User: The target is a bacterial Fic family protein.
Target sequence: MTFPVSEQVTEQVKKLVKVLDKEMDRQEIQNKLGLSHRENFRSNYLKPALNVGFVEMTIPDKPNSSLQKYRLTILGKQLKGKL
Starting nanobody, numbered sequentially along the chain: EVQLVESGGGLVQPGGSLRLSCAASGFTFSDYSMAWFRQAPGKEREFVAESEPGKSIDYGASVVGRFTMSRDDSKNTVYLQMNSLRAEDTAVYYCAAEYEESQGPDWDYWGQGTLVTVSS

Computed backbone of the complex, before any changes:
Amino acid sequence: MTFPVSEQVTEQVKKLVKVLDKEMDRQEIQNKLGLSHRENFRSNYLKPALNVGFVEMTIPDKPNSSLQKYRLTILGKQLKGKL
Amino acid sequence: EVQLVESGGGLVQPGGSLRLSCAASGFTFSDYSMAWFRQAPGKEREFVAESEPGKSIDYGASVVGRFTMSRDDSKNTVYLQMNSLRAEDTAVYYCAAEYEESQGPDWDYWGQGTLVTVSS
């Protein structure tokens, strides 16, 4: 397995971290980023941010819940403070 | 039980056309987003097109202008009309479904795929 993306922060992940405030659902985040495509957002922004540990789910036991929201982790807040 | 069954794959020459179908069952079709993805050997799965209920269809950049997705709620089926096919379109094409109100990172259901080969 190649080394994961944890060593590099993409511009898309930085943009996500900048706009994420408190708890936001997928649609709210997409609207703030100006993104209309659900899959583009998830593949290039959300999943990478989850994988590197800057963003977390509020309901991790039910990932696809219609009540799911996202928030910054401690590491994500530290990154946001430097942007 | 949810089932997504793709059909219509096959061998086609460059510049040719093919129409894929995905028949869905086991859920209220009008409540689900439907999508096409593809995966070429040795590559990551690539987004092709998505139909959300009540919204226009979104396309991946590599297929815009050449592929047309359509949705027939009366038949619980989505289609992918593939025109101007190129060798790089060779892949297994997958149908996917997701509840329209889902807020999660992944699609709920996937079909087994249909192989499209574009070769001389």
């Amino acid at each position: 397995m190649t080394f994961p993306v944890s060593e590099q922060v993409t511009e898309q992940v930085k943009k996500l971290v900048k706009v994420l405030d408190k708890e936001m659902d997928r649609q709210e985040i997409q609207n703030k980023l100006g993104l209309s495509h659900r899959e583009n957002f998830r593949s290039n922004y959300l999943k990478p941010a989850l994988n590197v540990g800057f963003v977390e789910m509020t309901i991790p036991d039910k990932p696809n819940s219609s009540l799911q929201k996202y928030r910054l982790t401690i590491l994500g807040k530290q990154l946001k403070g430097k942007l | 039980e949810v089932q997504l069954v793709e059909s219509g794959g096959g061998l086609v020459q460059p510049g040719g056309s093919l129409r894929l179908s995905c028949a869905a069952s086991g859920f209220t079709f009008s409540d689900y987003s439907m999508a096409w993805f593809r995966q070429a050997p040795g590559k990551e799965r690539e987004f092709v097109a998505e139909s959300e209920p009540g919204k226009s269809i979104d396309y991946g950049a590599s297929v815009v202008g050449r592929f047309t997705m359509s949705r027939d709620d009366s038949k619980n089926t989505v289609y992918l009309q593939m025109n101007s096919l190129r060798a790089e379109d060779t892949a297994v094409y997958y149908c996917a479904a997701e509840y329209e109100e889902s807020q999660g990172p992944d699609w709920d259901y996937w079909g087994q795929g249909t192989l499209v080969t574009v070769s001389s």

Advisor: All structures and binding effects here are computational predictions, with no experimental measurements behind them.

User: What do the nanobody swaps S33->A in CDR1 and K55->R in CDR2 do?

Advisor: Together they are predicted to strengthen binding, making this mutant the parent sequence. A33 rests against target R38, where serine made a hydrogen bond, and R55 reaches target S36, where lysine had no steady partner. Binder E50 trades its R38 salt bridge for hydrogen bonds to the target backbone at R38 and E39. Neither swap can be credited alone.

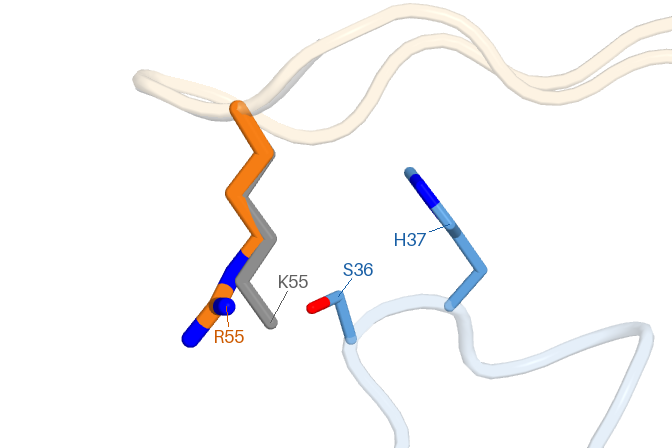
K55->R near target S36 and H37, with the old binder overlaid on the new pose, the old side chain gray, the new orange and target residues blue. Only one of the repeated predictions is pictured each time, with dashes for its possible hydrogen bonds; only those that persist from model to model count as bonds in the text.

User: What about Y99->F and P105->T in CDR3?

Advisor: Predicted binding is about the same, so the parent sequence stays. F99 keeps the backbone hydrogen bond to target R38, which needs no tyrosine hydroxyl. T105 gives up proline's contacts with target M57 and P63 but adds a backbone bond to target K47.

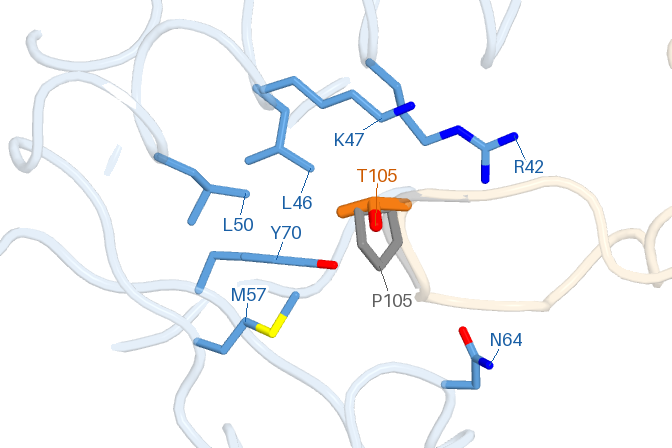
P105->T among target R42, K47 and M57.

User: And P105->E alone?

Advisor: That swap is expected to reduce affinity and is dropped. E105 gains a backbone bond to target N64 but leaves target M57 and P63. Threonine lost those contacts too, so the likelier cost is a charge with no salt bridge beside a partly nonpolar patch.

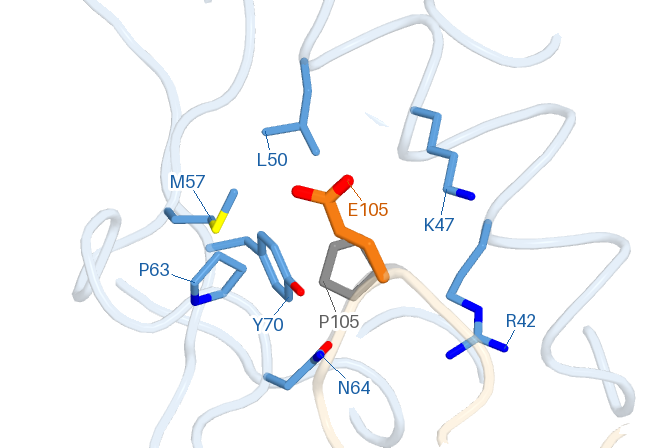
P105->E near target R42, M57, P63 and N64.

User: How does S56->G in CDR2 fare with Y99->A and S102->P in CDR3?

Advisor: The mutant ranks far worse, and no reliable bound arrangement emerges. In the parent sequence, S56 grazes target H37, while the backbones of Y99 and S102 bond to target R38 and R26. Proline may distort the loop, but the cause is unresolved.

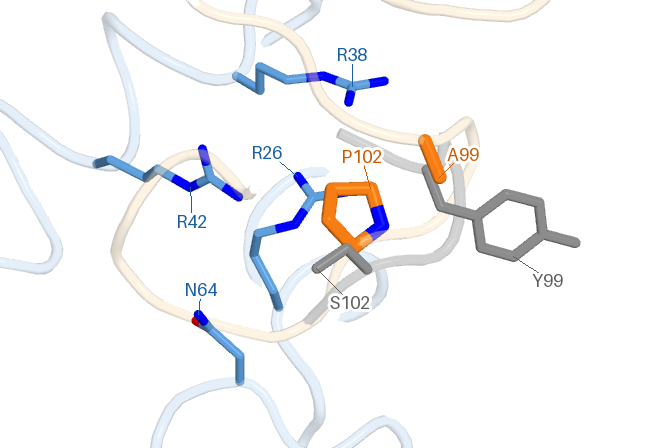
S102->P and Y99->A with target R26, R38, R42 and N64.

User: What happens with R55->K, S56->P and P105->V?

Advisor: Affinity is expected to hold steady, and none is kept. K55 still touches target S36 and bonds to its backbone, while P56 makes a backbone bond to target H37. V105 nestles against target L46, K47 and M57, a plausible nonpolar substitute for proline.

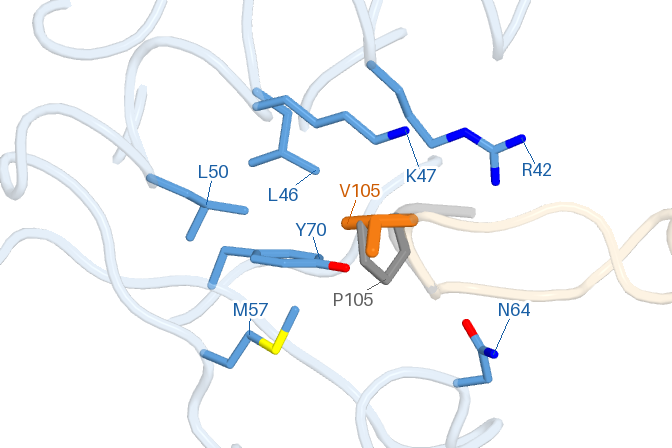
P105->V beside target L46, K47 and M57.

User: What if E52->Q removes a charge from CDR2?

Advisor: It is predicted to impair binding. E52 forms a salt bridge with target R38 and bonds to its backbone, whereas Q52 hardly reaches it. Binder E50 picks up a salt bridge to R38, apparently without compensating. The similar-sized amide seems unable to replace the charge, so E52 stays.

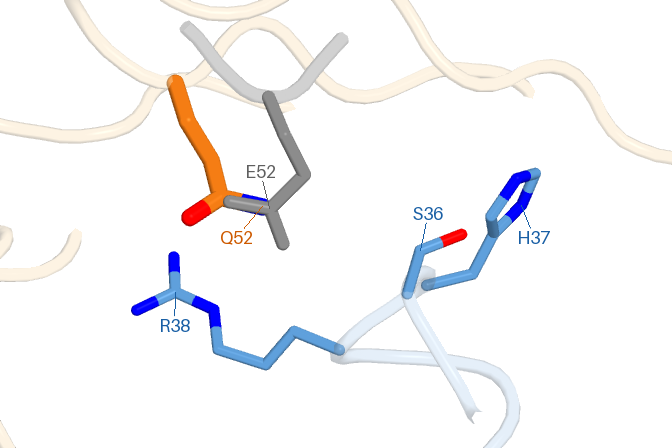
E52->Q near target S36, H37 and R38.

User: How about A33->S with E101->D in CDR3?

Advisor: This mutant scores far below the parent sequence. S33 regains its hydrogen bond to target R38, but binder E50 and E52 lose theirs to that residue's backbone. The shorter D101 loses the bond to target Q27 and only brushes target S66. Either swap could be responsible, and both are discarded.

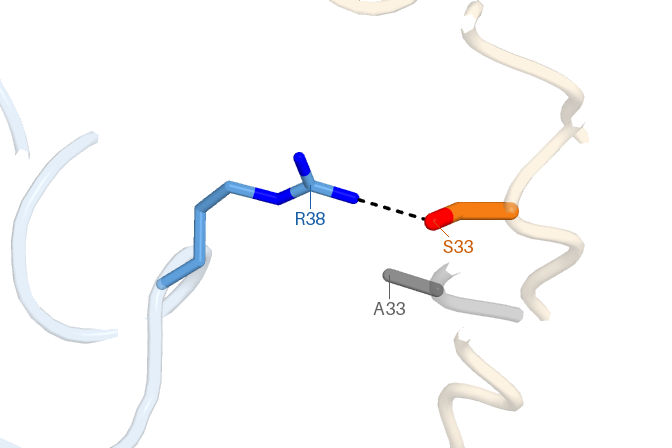
A33->S beside target R38.

User: What do E98->A and W107->E do in CDR3?

Advisor: They are predicted to weaken binding greatly. A98 forfeits salt bridges to target R38 and R42. W107 lay against R38 and bonded to target E39, whereas E107 pairs with R42 but puts a negative charge near E39. Lost attraction and new repulsion probably both matter, and the parent sequence stands.

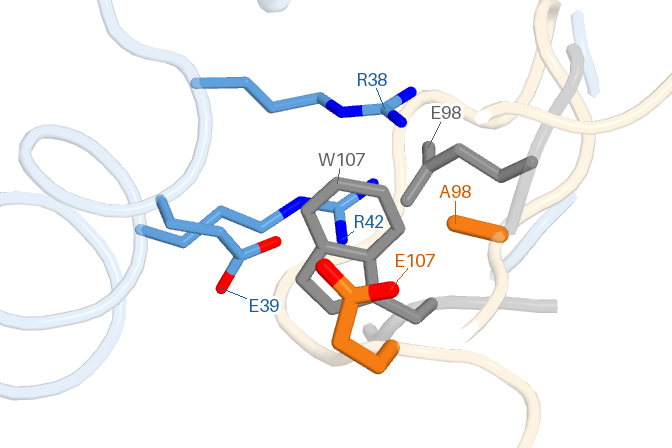
W107->E and E98->A with target R38, E39 and R42.

User: And reversing a charge with E101->K?

Advisor: It ranks level with the parent sequence and is not adopted. The hydrogen bond to target Q27 disappears, and K101 just skims target R26. That bond looks dispensable, which casts some suspicion on serine in the earlier A33->S, E101->D pair.

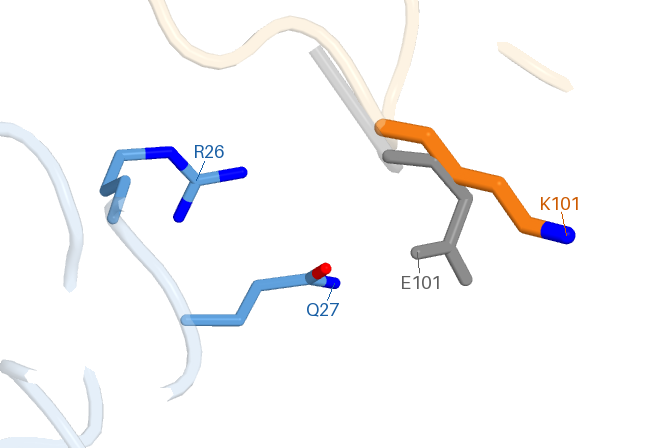
E101->K near target R26 and Q27.

User: What does the bulkier A33->L do?

Advisor: Predicted affinity hardly moves, so alanine remains. L33 also leans on target R38. Binder E52 loses some contact with that arginine while binder S102 gains a bond to it, suggesting that extra bulk reshuffles the contacts without net benefit.

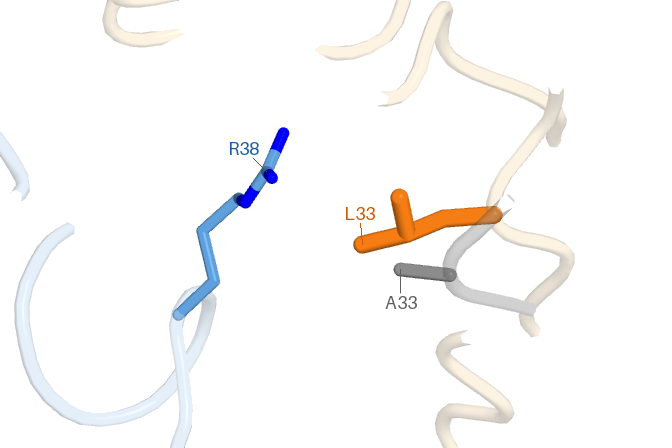
A33->L against target R38.

User: What about D58->W in CDR2 with P105->N and D108->Y in CDR3?

Advisor: The combination is expected to reduce affinity and is set aside. W58 extends aspartate's contact with target H37 to E39 and N40, while position 108 stays marginal. N105 bonds through its backbone to target N64, losing target R42, M57 and P63. That partly echoes E105, though no swap is isolated.

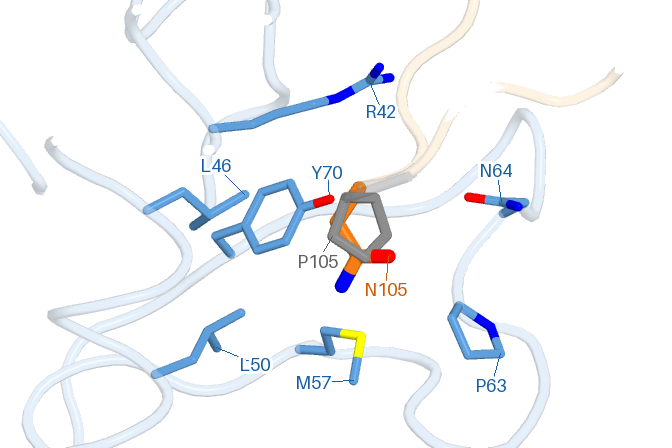
P105->N near target R42, M57, P63 and N64.

User: And R55->K with P105->A?

Advisor: The mutant scores on a par with the parent sequence, which is retained. K55 again touches target S36 and bonds to its backbone. A105 keeps the backbone bond to target R42 without reaching M57 or P63, so proline's ring appears replaceable.

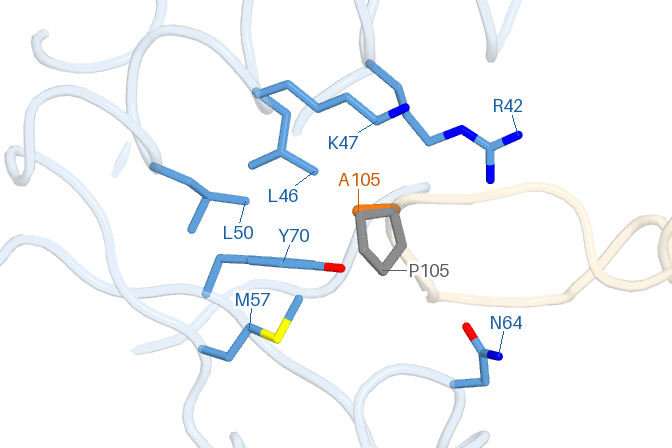
P105->A near target R42, L46 and M57.

User: What does shortening an acid with E98->D do?

Advisor: It is predicted to improve binding and joins the parent sequence. D98 keeps both salt bridges, to target R38 and R42, while binder P105 loses its backbone bond to R42. The contacts don't explain the gain, though a shorter side chain may give up less flexibility on binding.

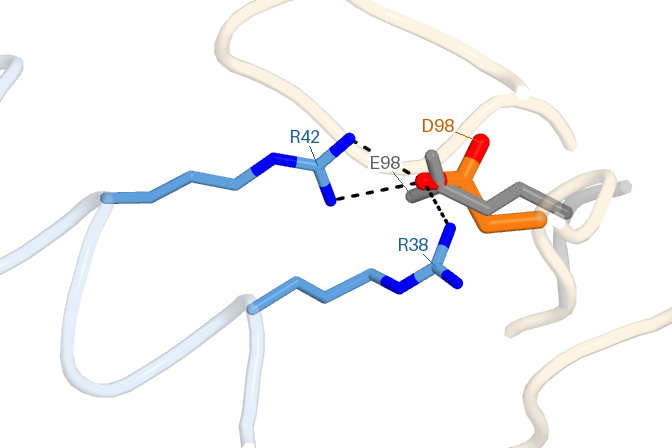
E98->D with target R38 and R42.

User: How do D31->I in CDR1, P53->I in CDR2 and Y99->D in CDR3 fare?

Advisor: They are expected to enhance affinity, and all three enter the parent sequence. Positions 31 and 53 have no lasting target contact before or after, and D99 keeps the backbone bond to target R38. Binder E50 settles against R38, while binder E52 loses its bond to that residue's backbone. Loop shape or added charge near the arginine could contribute, but the contacts leave the reason open.

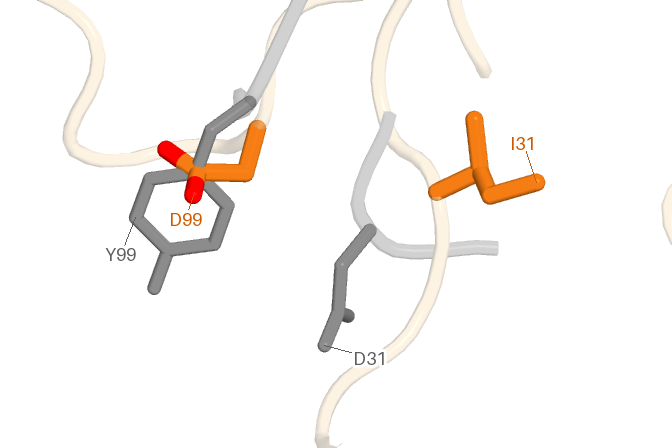
Y99->D and D31->I, with no target residue close enough to be drawn.

User: What about R55->L, G104->D and P105->L?

Advisor: That mutant ranks far worse and is not kept. L55 loses the hydrogen bond to target S36. Yet D104 adds a salt bridge to target R42, and L105 spreads across target L46, K47, L50 and M57. Binder D106 loses its backbone bond to R42, so replacing glycine and proline together may strain the loop, outweighing the new contacts.

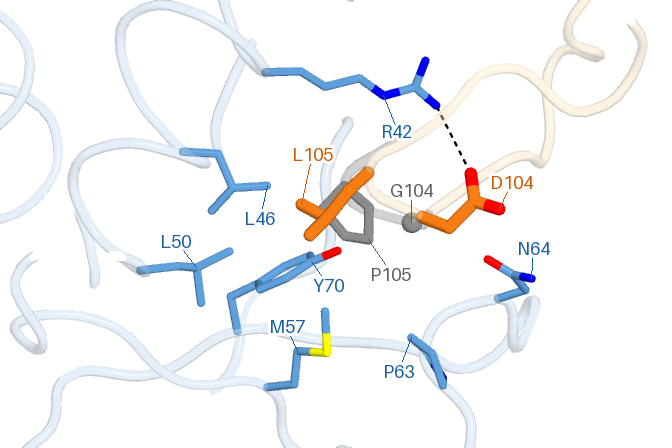
P105->L and G104->D among target R42, L46, L50 and M57.

User: And E52->V with Q103->N in CDR3?

Advisor: The pair is predicted to impair binding severely. V52 loses the salt bridge to target R38, in line with the cost of E52->Q. The shorter N103 keeps its bonds to target R26 and Y70 and adds one to S66, but no longer lies against D25. Its share of the loss is unknown, and neither swap is kept.

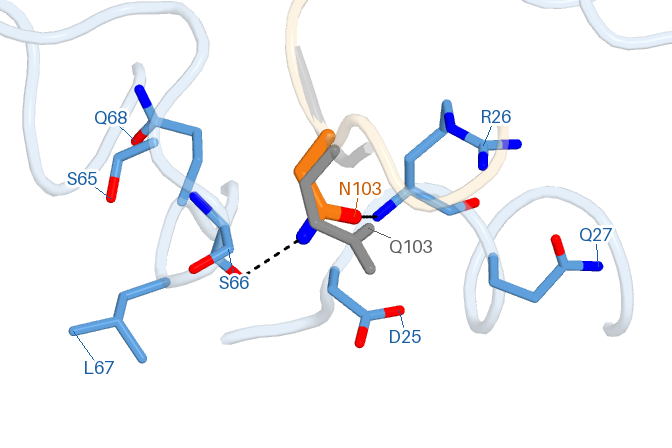
Q103->N near target D25, R26, S66 and Q68.

User: Which design comes out best, and what does this target want?

Advisor: The best carries D31->I, S33->A, P53->I, K55->R, E98->D and Y99->D. It ranks far better than the start, with a confidently predicted interface.
Final sequence: EVQLVESGGGLVQPGGSLRLSCAASGFTFSIYAMAWFRQAPGKEREFVAESEIGRSIDYGASVVGRFTMSRDDSKNTVYLQMNSLRAEDTAVYYCAADDEESQGPDWDYWGQGTLVTVSS

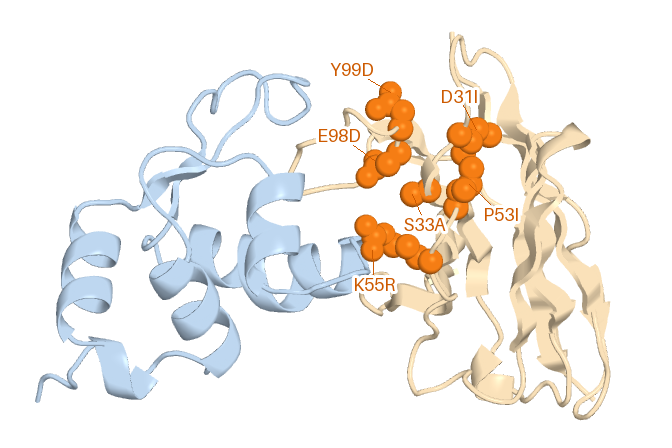
The final complex, with the target pale blue, the binder pale orange and side chains that differ from the start as orange spheres.

The predictions favor acids around the target's arginines: binder E52 for R38, and an acid at 98, preferably aspartate, for R38 and R42. Nonpolar alanine or leucine suits binder position 33 beside R38, and arginine or lysine suits 55 beside target S36.

The modelled interface also relies on binder E50 bonding to the target backbone, binder F37, F47 and W107 meeting target E39, Q103 lying along target D25, S66 and Q68, and D106 pairing with target K47, though none is varied alone. Binder position 105 appears to accept proline or a small uncharged residue such as alanine, valine or threonine.

The predictions argue against neutralizing E52 or placing glutamate at 105. Less certainly, since these swaps come in groups, they disfavor serine at 33, proline at 102, losing the acid at 98, an acid at 107 facing target E39, and larger side chains at both 104 and 105.